# Nanobody mutations at a helical face of Fumarase D

The target is Fumarase D from Enterobacterales, or possibly one domain of it. The site is mostly helical, mixing hydrophobic side chains with lysines, arginines and other polar groups. All structures are computed, and every call of stronger, weaker or unchanged binding comes from calculation rather than measurement.

Target sequence: MSKLSKQLEQNFDDACQIIGQVAIQKAARGEETTRLLLVEEIKKLAARYKILTGEEHQAMRMAIESLEDNL

Starting nanobody: EVQLVESGGGVVQPGGSLRLSCAASGFDFFFAIMEWVRQAPGKGPEWVSSIFPFGGTTLYADSVKGRFTISRDNSKNTLYLQMNSLRPEDTALYYCARGDLDTLDGLPLDFDYSSQGTLVTVSS

In silico complex, binder last:
Amino acid sequence: MSKLSKQLEQNFDDACQIIGQVAIQKAARGEETTRLLLVEEIKKLAARYKILTGEEHQAMRMAIESLEDNL
Amino acid sequence: EVQLVESGGGVVQPGGSLRLSCAASGFDFFFAIMEWVRQAPGKGPEWVSSIFPFGGTTLYADSVKGRFTISRDNSKNTLYLQMNSLRPEDTALYYCARGDLDTLDGLPLDFDYSSQGTLVTVSS
């Protein structure tokens, strides 16, 4: 359980990093950073990861789910 | 205008090394997934490696894992491929490309922009 618990904590930290960097970079370009627009960007990255690996990127999935869950 | 200009190809002996560079302009390099593709003589294109933005997850084709290293320098808008332990079967025209982000169910070889290519020849 400690290995699984550590992996979940790392996935959460990585998800936060992804969300933050996407938001900061969109804002730097003068673009809106609504939840829907952030999700849209992260979904594009996640889709490419899945095309290349055949697997889901867990942190990107967590980021998307976190932003969508209260819509 | 999007431009990708690669360099660093050449002739090298088996076991040798080369470093390819790809200078990018005309788009937000920081957000881009950048990729290397190669096409060996008489064969179709083969995806080689990708590097993701935001912490730089790197992915490699099985045929190059452990020998090639993809990297990026966001301050110079430049993509690199360090190729070590080169083999004759690595002989190919190498292209850098920007991954296609406008399709959610595309293919590994779907790119929206690519460079013209630099020839790498590995022979005795």

Numbering is sequential along each chain, with no antibody scheme. Each design is built on and compared with the incumbent, the best design so far.

## CDR2 and its neighbours on the helical face

With F52V and D100Y, predicted affinity is far lower than for the start. Binder F52 lies against target L45, R48, Y49, L52 and M60, while binder D100 only grazes target R48. The variant has no reliable pose. Valine is probably too small for that patch, though the tyrosine may contribute.

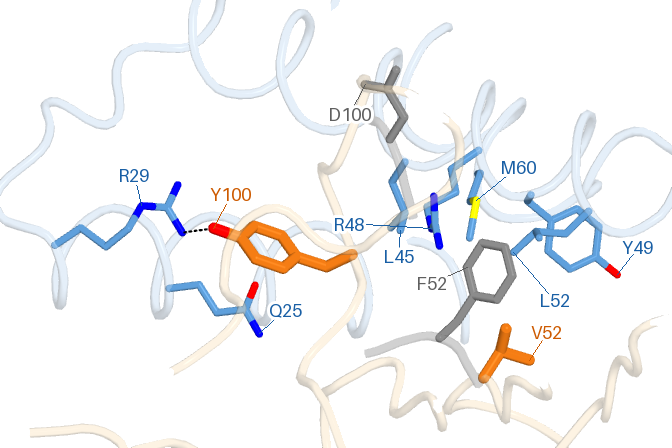
F52V and D100Y near target L45, R48, Y49, L52 and M60, with old side chains gray, new ones orange and target residues blue. Dashes in these pictures mark polar contacts in a single prediction; a bond that most other predictions lack is treated as absent in the text.

D28S with F54P gives a poorer predicted binder. In the incumbent, D28 forms a salt bridge with target R29, and F54 covers target Q21, V22 and L45. The new contacts are uncertain, but losing either the charge or the aromatic ring could explain the drop.

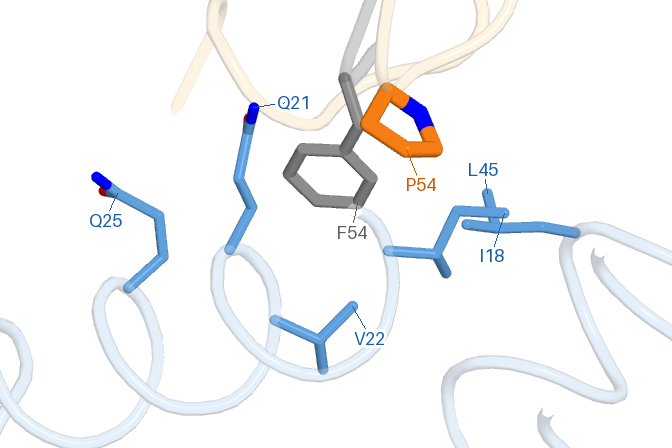
F54P laid onto the incumbent's pose, beside target Q21, V22 and L45.

F52V with P53M comes out far behind in the prediction. Both original residues meet target L45, and the variant cannot be placed with confidence. Besides shrinking the side chain at binder position 52, it removes a proline that may shape CDR2.

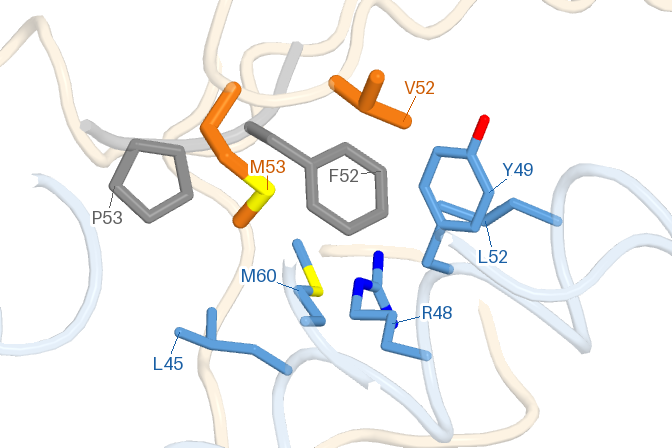
F52V and P53M with target L45, R48, Y49, L52 and M60.

For F31W, F54S and L104W, the predicted effect is negative. Binder F31 rests on target V22, Q25, K26 and R29, and binder L104 on target A47. No dependable pose shows where the tryptophans go. They may fit badly, or fail to offset the surface lost with binder F54.

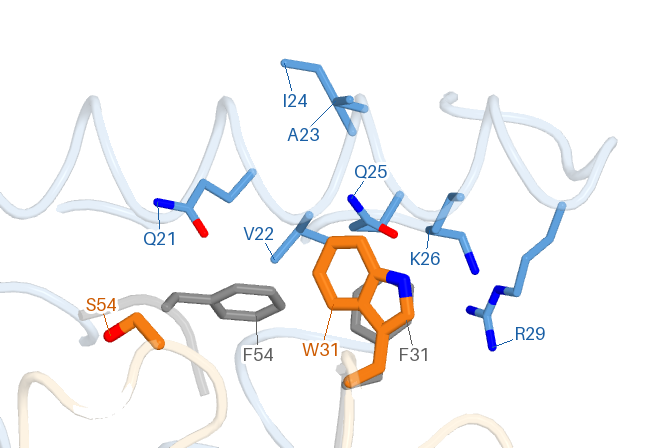
F31W and F54S on the incumbent's pose, near target V22, Q25, K26 and R29.

The modelled interface deteriorates sharply with F31Y, F54S and P108V. Binder P108 contacts target I51 and makes a backbone hydrogen bond to target R48, so valine may loosen a useful loop shape. The new pose is unresolved. F54S is shared with the previous design, but its effect is not isolated.

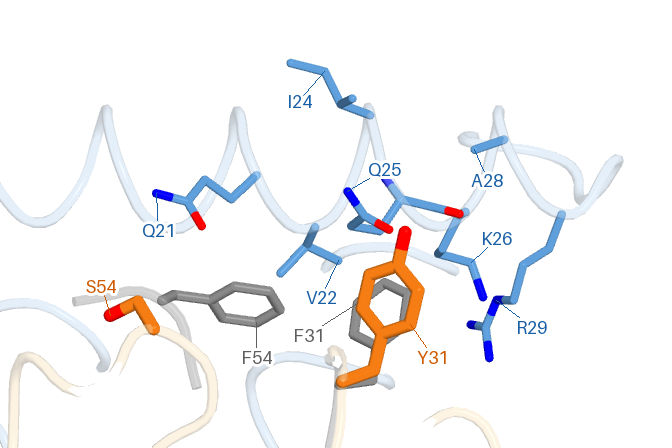
F31Y and F54S on the incumbent's pose, near target Q21, V22, Q25 and K26.

## CDR1 and the CDR3 backbone

F31Q, D105G and G106D together give a better predicted binder. Binder Q31 only brushes target K26 and E41, giving up the phenylalanine's packing. Binder positions 105 and 106 go from grazing target I51 to making backbone hydrogen bonds with target R48, and binder G99 gains one too. Binder L107 loses its bond to that arginine, while binder F52 and L101 lose contact with target L52 and K44, respectively.

Moving the glycine may let CDR3 bend more favorably around the arginine, though no single mutation can be credited. All three carry forward into the new incumbent.

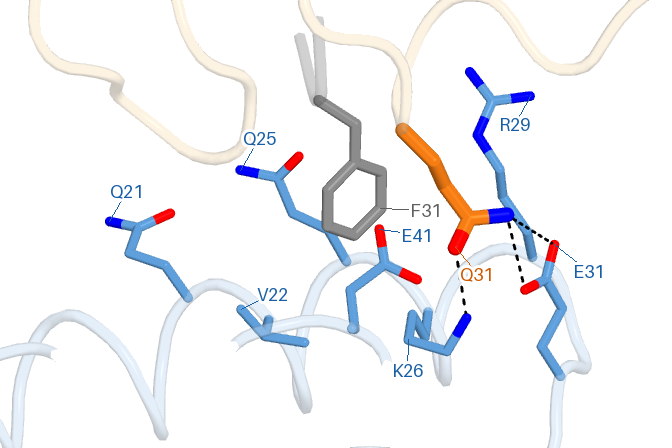
F31Q with target V22, Q25, K26, R29 and E41.

## The patch around target L45 and Y49

F52S with T103I has a strongly negative predicted effect. Binder F52 now sits on target L45, R48, Y49 and M60, and binder T103 leans on target R48. No clear pose emerges, but a small, polar serine seems ill suited to covering this largely nonpolar surface.

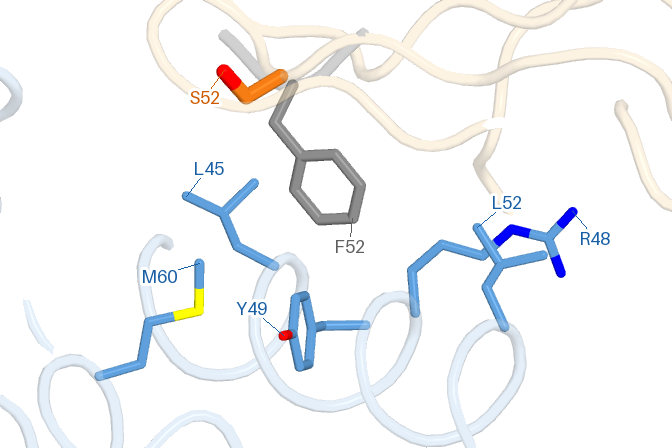
F52S on the incumbent's pose, facing target L45, R48, Y49 and M60.

With F52S and G55A, predicted affinity is again far lower. Binder G55 has no stable target contact, and the variant's placement is uncertain. The shared serine is the likelier cause, although alanine could also strain the turn.

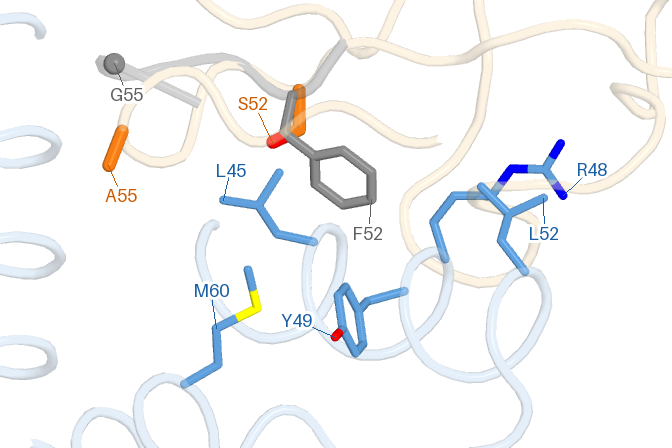
F52S and G55A on the incumbent's pose, near target L45, Y49 and M60.

F52Y, P53N and L59F make a much poorer predicted binder. In the incumbent, L59 lies on target Y49, L52 and T53, extending the patch covered by binder F52 and P53. With no trustworthy new pose, a buried hydroxyl, a looser loop and crowding by the added ring all remain possible causes.

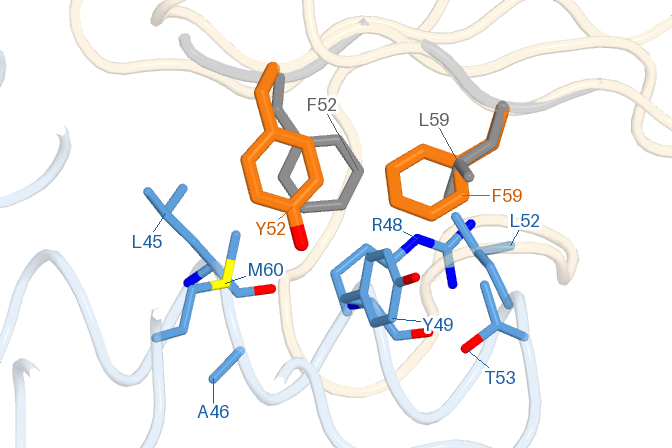
F52Y and L59F on the incumbent's pose, against target L45, Y49, L52 and T53.

The design with F30M, F52I and T103W falls far behind in the prediction. It alters binder F30's contact with target Q25 and binder T103's with target R48, and yields no settled pose. Isoleucine keeps binder position 52 hydrophobic, but a branched chain may substitute poorly for a flat ring.

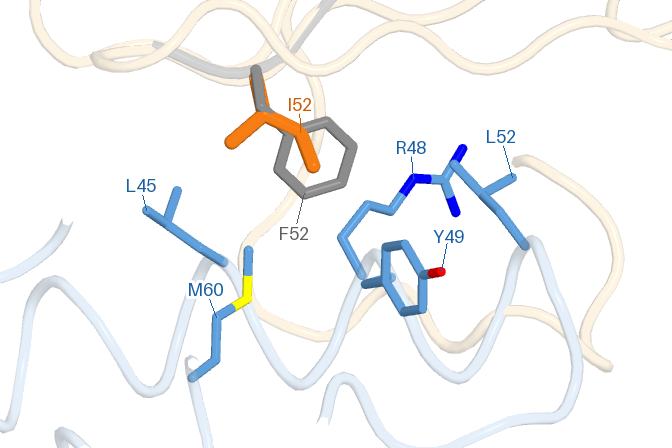
F52I on the incumbent's pose, among target L45, R48, Y49 and M60.

Under F52I, L104I and D110N, the modelled interface deteriorates greatly. Neither L104 nor D110 holds a persistent target contact in this incumbent. The variant's contacts are unknown, but suspicion falls mainly on the lost ring.

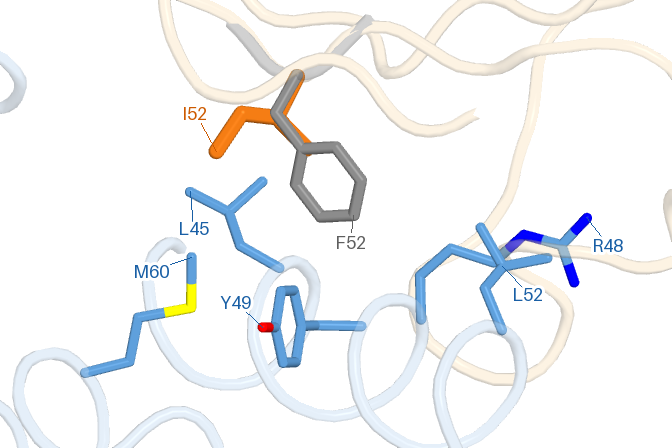
F52I overlaid on the incumbent's pose, with target L45, Y49, L52 and M60.

## The edge near target Q21, Q25 and K26

Predicted affinity is far lower with Q31D and F54Q. Binder Q31 lightly touches target K26 and E41, and binder F54 rests on target Q21 and L45. The variant lacks a convincing pose. Aspartate might be repelled by target E41, while glutamine offers target L45 less nonpolar surface.

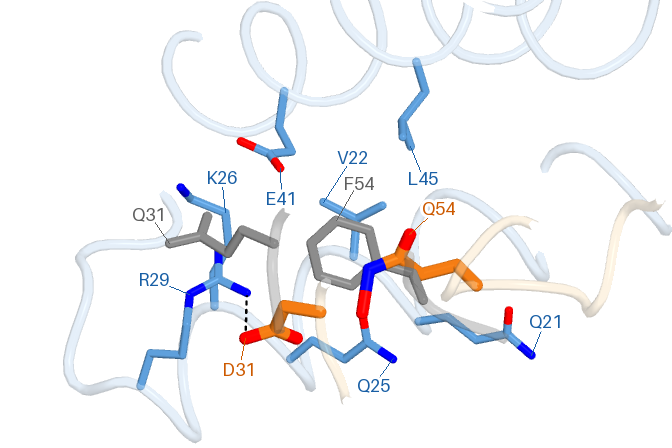
F54Q and Q31D with target Q21, K26, E41 and L45.

F30D with P53V comes out behind in the prediction. Binder D30 loses the phenylalanine's contact with target Q25, and binder V53 meets target Q21 where proline met target L45. The pose shifts: binder F54 and L101 reach target Q17 and Q25, and binder T57 hydrogen-bonds to target H57. These gains apparently fail to repay the loss of binder I33's packing against target L45 and R48, and of binder E35's salt bridge to that arginine.

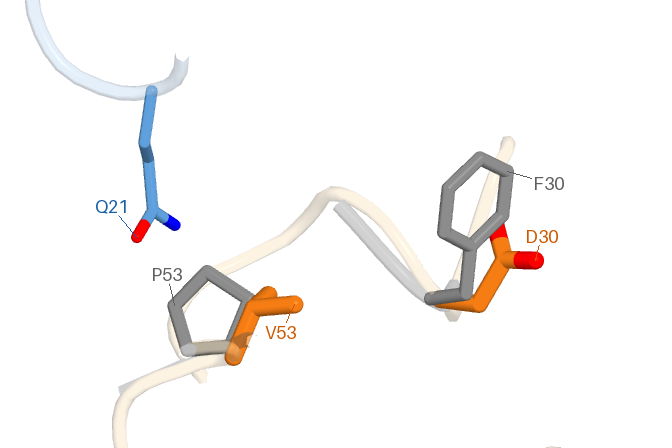
P53V and F30D with target Q21, the old binder laid onto the new pose.

## CDR2 and CDR3 around target R48 and Y49

The predicted effect of F52P with G105P is strongly negative. Binder F52 loses its ring, and binder G105, whose backbone bonds to target R48, loses its flexibility. The prolines may distort both loops, though no reliable pose confirms it.

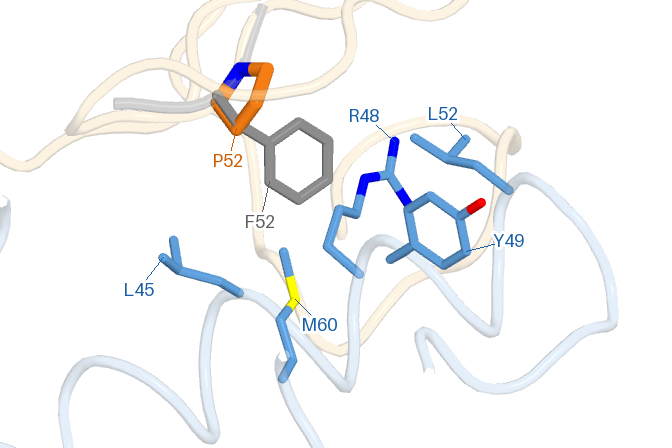
F52P on the incumbent's pose, near target L45, R48, Y49 and M60.

With T57P and L107S, the modelled interface improves greatly. Binder T57 only skims target Y49 and H57, whereas P57 settles against target Y49 and M60. Binder S107 makes a backbone hydrogen bond to target R48, which leucine hardly reached. Binder P108 also gains a backbone bond there, as G99, G105 and D106 lose theirs. Binder F52 regains target L52, and binder F54 adds target K26.

Proline's nonpolar ring plausibly suits the tyrosine and methionine, and serine may help CDR3 reposition, but their shares cannot be separated. Both mutations join the incumbent.

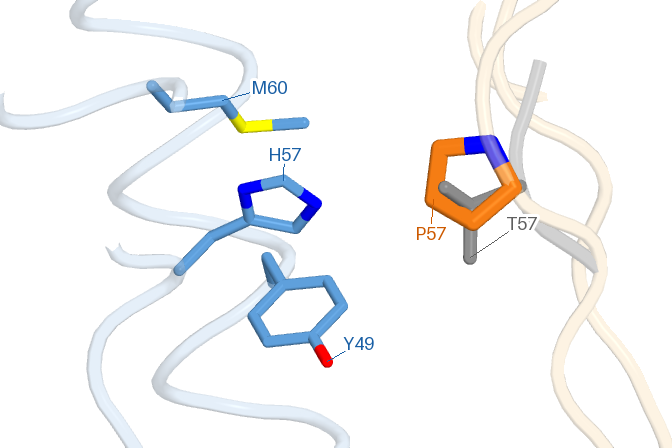
T57P with target Y49, H57 and M60.

F52L, G105A and D110Y give a far poorer predicted binder. In the incumbent, F52 spans target L45, R48, Y49, L52 and M60, G105 grazes target I51, and D110 makes a backbone hydrogen bond to target R48. The new contacts cannot be assigned. Leucine may underfill the patch, and tyrosine may disturb CDR3.

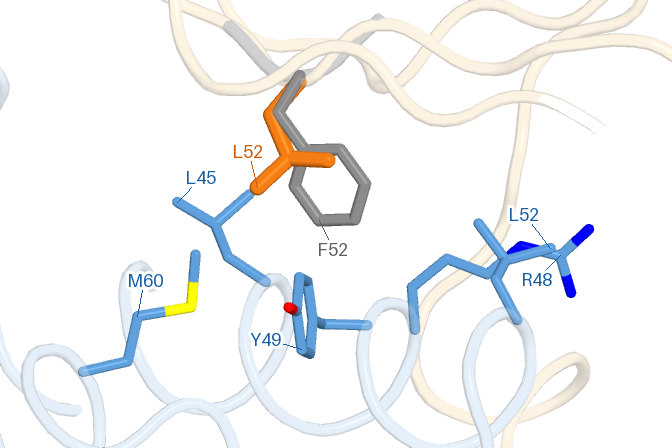
F52L on the incumbent's pose, beside target L45, R48, Y49, L52 and M60.

## The whole interface

The best design carries F31Q, T57P, D105G, G106D and L107S. Its predicted affinity is far higher than the start's, and its interface is modelled with moderate confidence.

Final sequence: EVQLVESGGGVVQPGGSLRLSCAASGFDFFQAIMEWVRQAPGKGPEWVSSIFPFGGPTLYADSVKGRFTISRDNSKNTLYLQMNSLRPEDTALYYCARGDLDTLGDSPLDFDYSSQGTLVTVSS

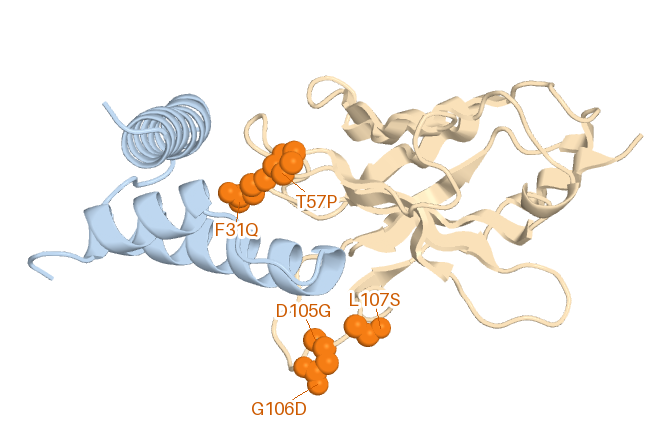
The final complex, with the target pale blue, the binder pale orange and side chains that differ from the start as orange spheres.

The predictions favor a hydrophobic cover over target L45, Y49, L52 and M60. Binder F52 is its centre, surrounded by I33, W47, P53, P57 and L59, while F54 extends it toward target Q21, V22 and K26. Every design replacing binder F52 fares far worse, whether the substitute is polar, aliphatic or tyrosine, although each carries other mutations too. Designs replacing binder P53 or F54 also fall behind, with the same caveat.

At target R48, the predictions favor an acidic partner, binder E35, plus backbone hydrogen bonds from CDR3, here through S107, P108 and D110. These backbone partners change between incumbents, suggesting that loop shape matters more than any one bond.

CDR1 appears more adaptable. A neutral, polar Q31 is accommodated and hydrogen-bonds to target K26, and binder D28 ends up near the like charge of target E31 without its original salt bridge. The changes to avoid, by these predictions, are replacing either CDR2 phenylalanine, removing the proline between them, and gaining edge contacts at the expense of target L45 and R48.